The target is a bacterial protein of the isochorismatase family, or possibly one domain of it.

Target sequence: MSNKKALIVVDMQNDYLWNRRKKMFSYNTPELVNAVNSLISEFSERGDDVIYVGQVFPNIITNKWFIGFSIKGTSGAEIYPDVDIVSDNYFEKNLPNSFTLRSFKSFVTTKEYSEITVCGLDLCGCVGATAKGAIKTGMAVKLSEAATGCRFGKEKANRMKKDLISLGVKIIK

The site is mostly loop, with a contribution from strands, and mixes acidic and hydrophobic side chains. The binder is a nanobody, whose three variable loops are called CDR1, CDR2 and CDR3.

Starting nanobody: QLQLVESGGGLVQAGGSMRLSCAASRNIVNFTMGWHRQAPGKQRELVAKIGYETITYADSVKGRFTISRDNTKNTVYLQMNSLKVEDTAVYYCAAREYRGFSYYWGQGTQVTVSS

All structures and binding outcomes here come from computation, not measurement. Residues are numbered sequentially along each chain, not by an antibody scheme. Each mutant is made from, and compared with, the best design so far, called the incumbent.

## Mutant 1: position 31

Tyrosine in place of the binder's Phe31 is predicted to be harmful. This CDR1 phenylalanine has no steady contact with the target, and the change adds only a hydroxyl, yet the mutant cannot be placed reliably on the site. The contacts do not explain the loss.

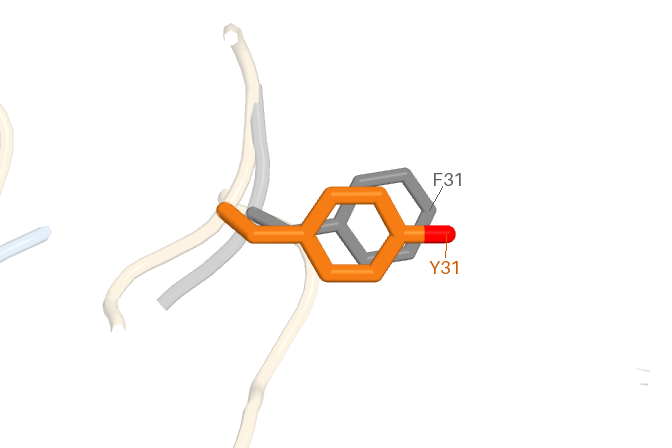
Tyrosine (orange) in place of binder Phe31 (gray), with no target residue near enough to be drawn in blue. Throughout, dashed lines are the polar contacts of just the one model drawn; a bond that most other predictions lack is treated as absent in the text.

## Mutant 2: position 32

Tryptophan in place of Thr32, in CDR1, is predicted to do harm. The threonine only grazes target Pro81, and with tryptophan the arrangement of the complex becomes uncertain. A bulky double ring probably needs more room than this spot offers.

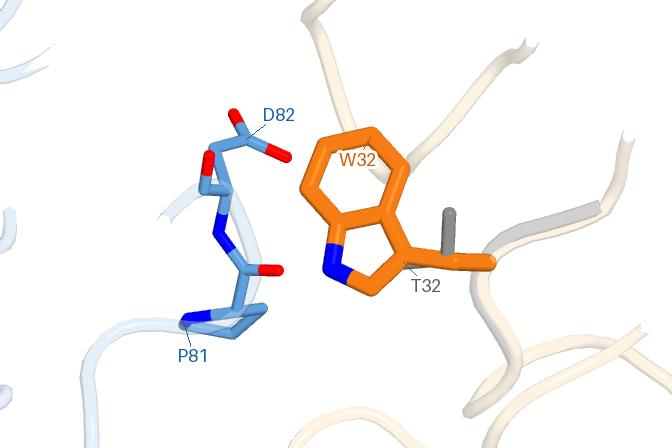
Tryptophan in place of binder Thr32, laid onto the incumbent's pose beside target Pro81 and Asp82.

## Mutant 3: position 53

In CDR2, asparagine in place of Glu53 is predicted to be harmful. The glutamate hydrogen-bonds to target Tyr80 and makes a backbone hydrogen bond to target Asp82. The mutant has no dependable binding geometry, perhaps because a shorter, neutral side chain suits these surroundings less well.

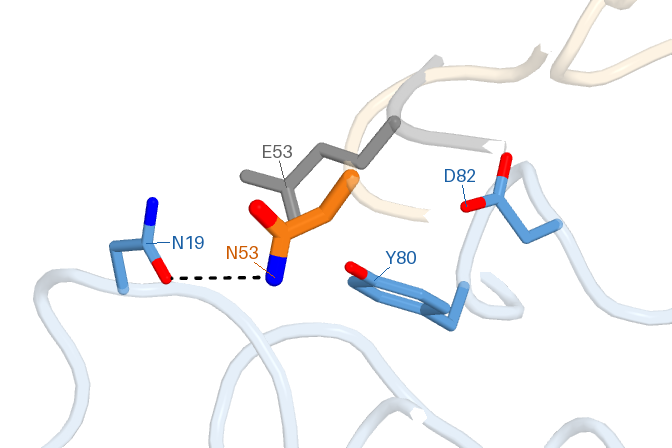
Asparagine in place of binder Glu53, with target Asn19, Tyr80 and Asp82.

## Mutant 4: position 51

Serine in place of Gly51 comes out as harmful in the prediction. This CDR2 glycine just brushes target Asp82, and the mutant's placement is unclear. Glycine fits tight spaces and allows unusual backbone angles, either of which may help its neighbors meet the target.

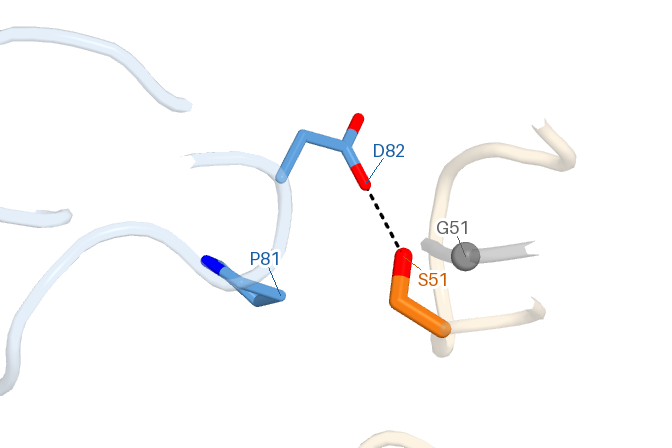
Serine in place of binder Gly51, near target Pro81 and Asp82.

## Mutant 5: position 96

With proline in place of Arg96, in CDR3, the predicted effect is harmful. Arginine hydrogen-bonds to the backbone of target Pro81 and rests against target Ile85. Proline cannot donate a hydrogen bond and also constrains the loop, which may be why no convincing complex emerges.

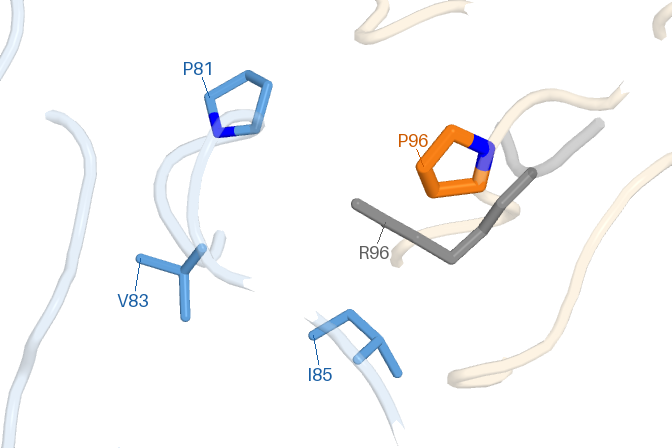
Proline in place of binder Arg96, with target Pro81, Val83 and Ile85.

## Mutant 6: position 52

Isoleucine in place of the binder's Tyr52 is predicted to be harmful. This CDR2 tyrosine lies against target Tyr80 and Pro81 and makes a backbone hydrogen bond to target Asp82. The mutant's contacts cannot be assigned with confidence. Isoleucine is hydrophobic, but branching right beside the backbone may give it the wrong shape. The starting design remains the incumbent.

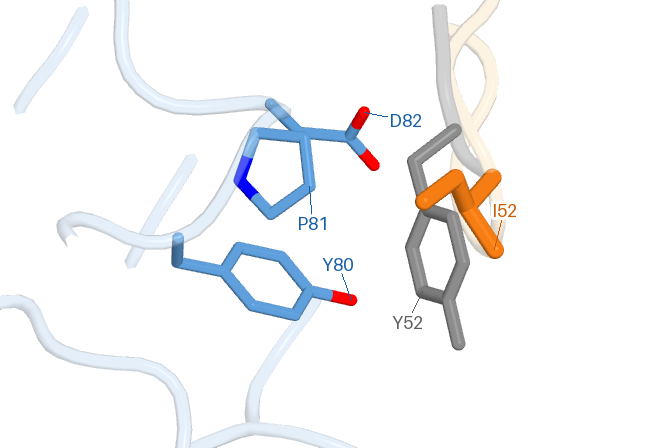
Isoleucine in place of binder Tyr52, with target Tyr80, Pro81 and Asp82.

## Mutant 7: position 32

Valine in place of Thr32 is predicted to be helpful, and this mutant becomes the incumbent. Where threonine only grazes target Pro81, the CDR1 valine packs against it. The two side chains are similar in size, but valine has a methyl instead of a hydroxyl, which plausibly suits proline's nonpolar ring. Elsewhere, binder Phe101 gains a contact with the target's Tyr52.

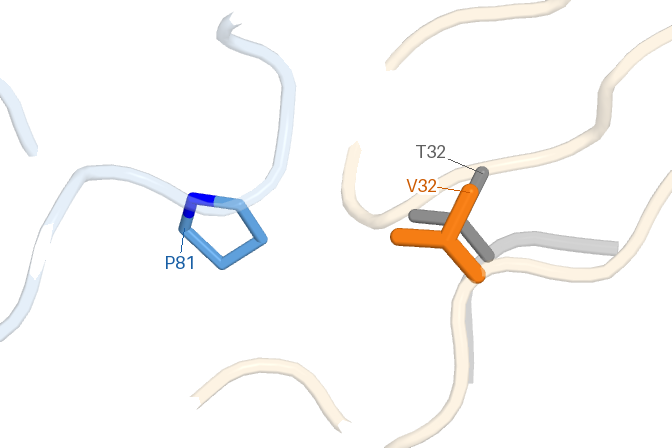
Valine in place of binder Thr32, beside target Pro81.

## Mutant 8: position 53

Aspartate in place of Glu53 is predicted to be very harmful. The incumbent's CDR2 hydrogen bonds to target Tyr80 and Asp82 give way to an uncertain interface. Aspartate keeps the charge but is one carbon shorter, so, as with asparagine, reach or backbone preference may matter more than charge alone.

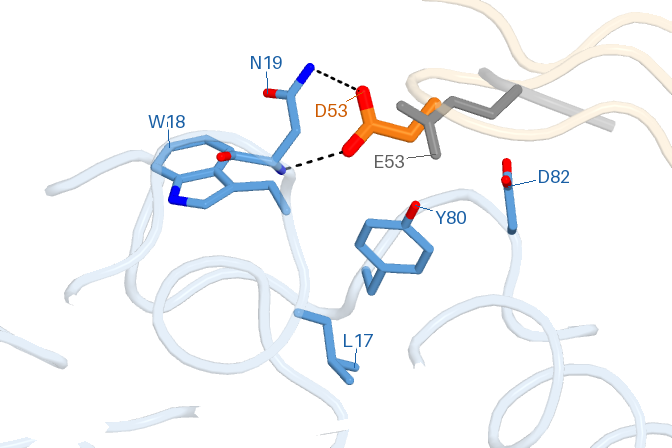
Aspartate in place of binder Glu53, with target residues including Asn19, Tyr80 and Asp82.

## Mutant 9: position 101

For histidine in place of Phe101, the prediction is severe harm. This CDR3 phenylalanine nestles against target Tyr52, Ile85, Asp88 and Tyr90, spanning the strand and loop parts of the site. The mutant has no well-defined docking position. Its smaller, more polar ring probably matches this largely hydrophobic patch poorly.

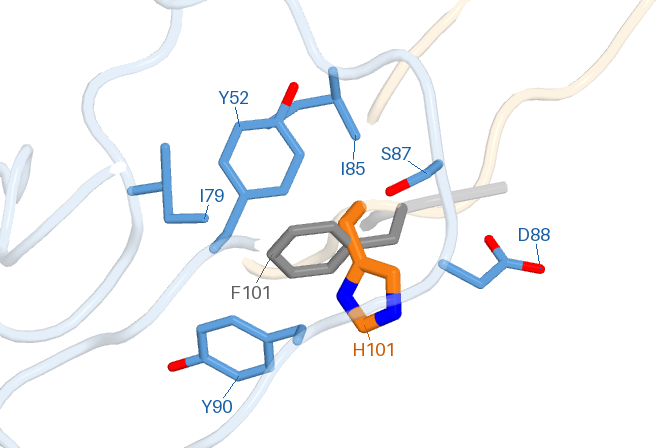
Histidine in place of binder Phe101, with target residues including Tyr52, Ile85, Asp88 and Tyr90.

## Mutant 10: positions 53 and 98

Phenylalanine in place of Glu53, together with tryptophan in place of Tyr98, is predicted to be very harmful. In the incumbent, the CDR2 glutamate hydrogen-bonds to target Tyr80 and Asp82, while the CDR3 tyrosine leans on target Pro81. The mutant yields no trustworthy complex. Both changes add bulk and could crowd the interface, but neither can be blamed individually.

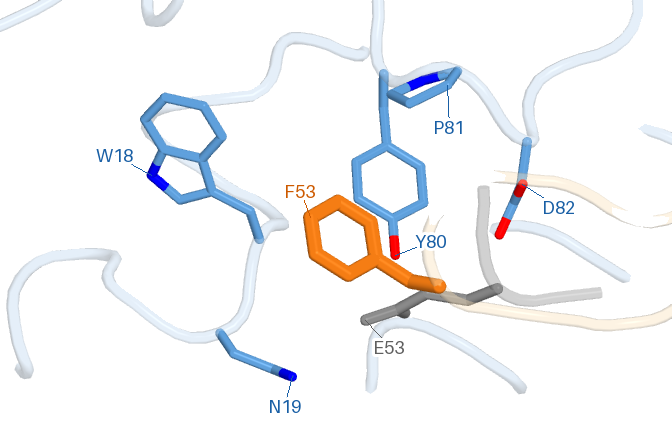
Phenylalanine in place of binder Glu53, with target residues including Tyr80, Pro81 and Asp82.

## Mutant 11: position 103

Threonine in place of Tyr103 does great harm in the prediction. This CDR3 tyrosine hydrogen-bonds to the backbone of target Ile85, and without it the binder's position is in doubt. Threonine also carries a hydroxyl, but probably cannot reach the same partner.

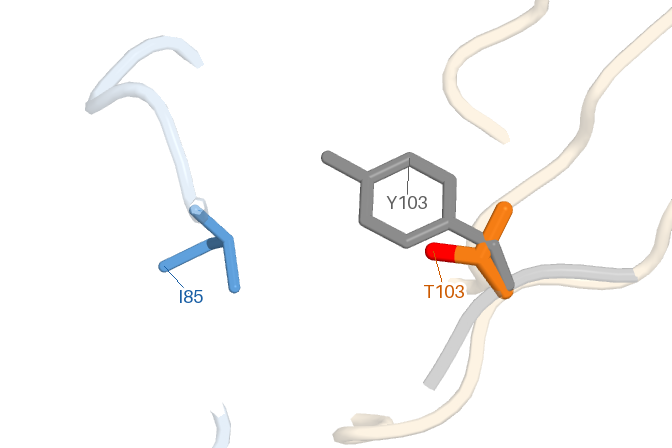
Threonine in place of binder Tyr103, laid onto the incumbent's pose near target Ile85.

## Mutant 12: position 101

Tryptophan in place of Phe101, in CDR3, is predicted to be strongly harmful. Phenylalanine's packing against target Tyr52, Ile85, Asp88 and Tyr90 has no reliable counterpart in the mutant. Taken with the histidine result, this suggests that an aromatic ring is not enough: its size and polarity must also fit.

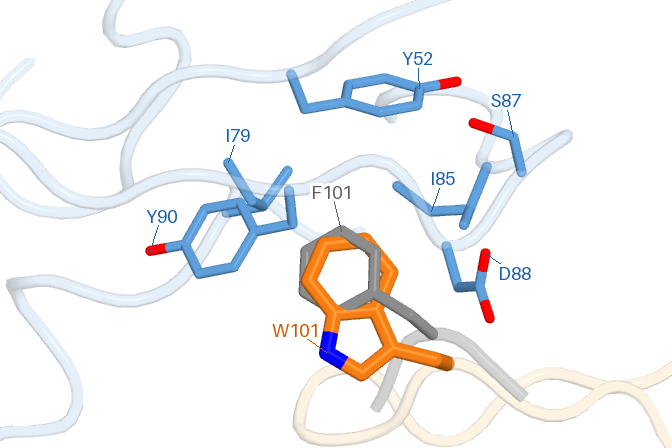
Tryptophan in place of binder Phe101, with target residues including Tyr52, Ile85, Asp88 and Tyr90.

## Mutant 13: position 98

Phenylalanine in place of Tyr98 is predicted to be helpful, and it joins Val32 in the incumbent. Either ring at this CDR3 position sits against target Pro81, so the contacts alone do not explain the gain. One possibility is that dropping the hydroxyl avoids partly burying a polar group with no partner on the target.

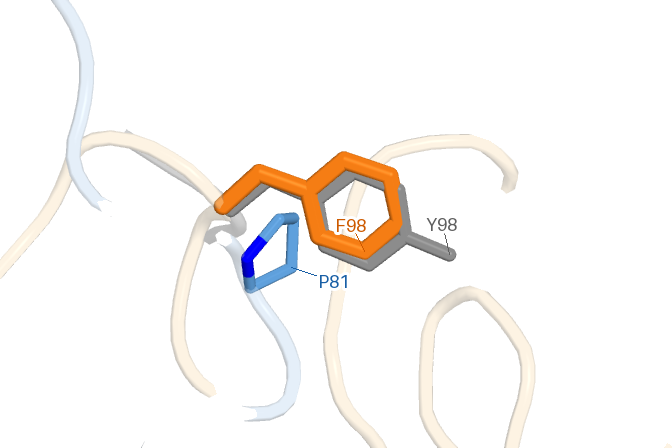
Phenylalanine in place of binder Tyr98, beside target Pro81.

## Mutant 14: position 51

With arginine in place of Gly51, the predicted effect is very harmful. The glycine lightly touches target Asp82, so a positive charge might seem attractive, yet the mutant finds no clear seat on the target. Since serine also fares poorly, CDR2 probably depends on glycine's small size or flexibility here.

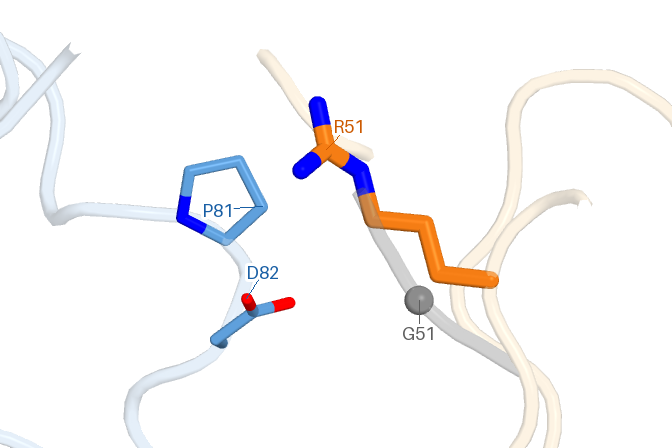
Arginine in place of binder Gly51, near target Pro81 and Asp82.

## Mutant 15: positions 52 and 99

Leucine in place of the binder's Tyr52, together with glycine in place of Arg99, is predicted to be very helpful, and both changes are kept. In CDR2, leucine preserves the packing against target Tyr80 and Pro81 and the backbone hydrogen bond to target Asp82. In CDR3, arginine rests against target Glu78, whereas glycine only skims target Glu78 and Ile79. Binder Glu53 also loses its hydrogen bond to target Tyr80.

The contacts therefore offer no clear explanation. Leucine branches farther from the backbone than isoleucine and may fit more easily, while glycine may let CDR3 relax. Neither change is tested alone, so the credit belongs to the pair.

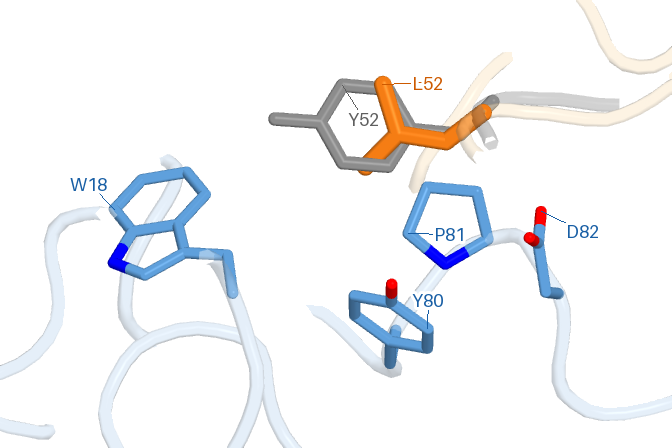
Leucine in place of binder Tyr52, with target Trp18, Tyr80, Pro81 and Asp82.

## The resulting design

Mutant 15 is the best overall, carrying Val32, Leu52, Phe98 and Gly99. It is predicted to be far better than the start, and its interface is modelled with confidence.

Final nanobody: QLQLVESGGGLVQAGGSMRLSCAASRNIVNFVMGWHRQAPGKQRELVAKIGLETITYADSVKGRFTISRDNTKNTVYLQMNSLKVEDTAVYYCAAREFGGFSYYWGQGTQVTVSS

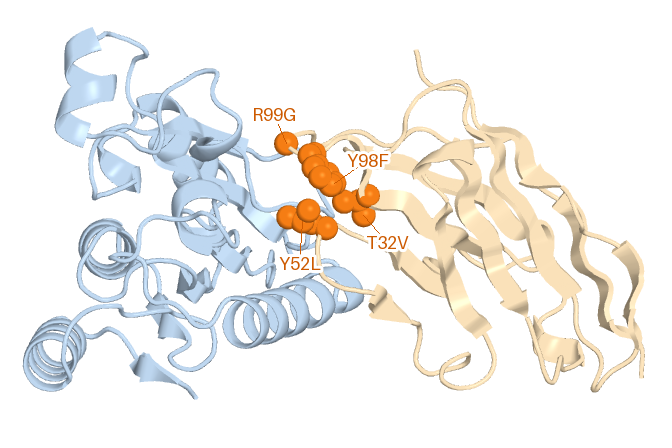
The whole final complex, with the target pale blue, the binder pale orange and the side chains that differ from the start as orange spheres.

## What this target wants from a binder

The predictions favor nonpolar side chains around target Pro81: a compact valine at binder position 32, phenylalanine at 98, and leucine at 52, the last supported only in combination with glycine at 99. On the patch formed by target Tyr52, Ile85, Asp88 and Tyr90, they favor phenylalanine at binder position 101.

Polar contacts complete the modelled interface. Binder residues 52 to 54 make backbone hydrogen bonds to target Asp82, aided by the hydroxyl of Thr54, and binder Lys49 forms a salt bridge with target Asp84, although neither Lys49 nor Thr54 is varied. The long hydrogen-bond donors Arg96 and Tyr103 reach from CDR3 to the target's backbone, the former at Pro81 and Val83 and the latter at Ile85. Glutamate is favored at binder position 53, even though its bond to target Tyr80 appears dispensable.

On the binder, the predictions argue against adding a side chain at 51, shortening 53 or 103, and introducing tyrosine at 31, tryptophan at 32, isoleucine at 52, proline at 96, or histidine or tryptophan at 101. Even chemically similar residues fare very differently at this site, so exact shape deserves as much attention as chemical class.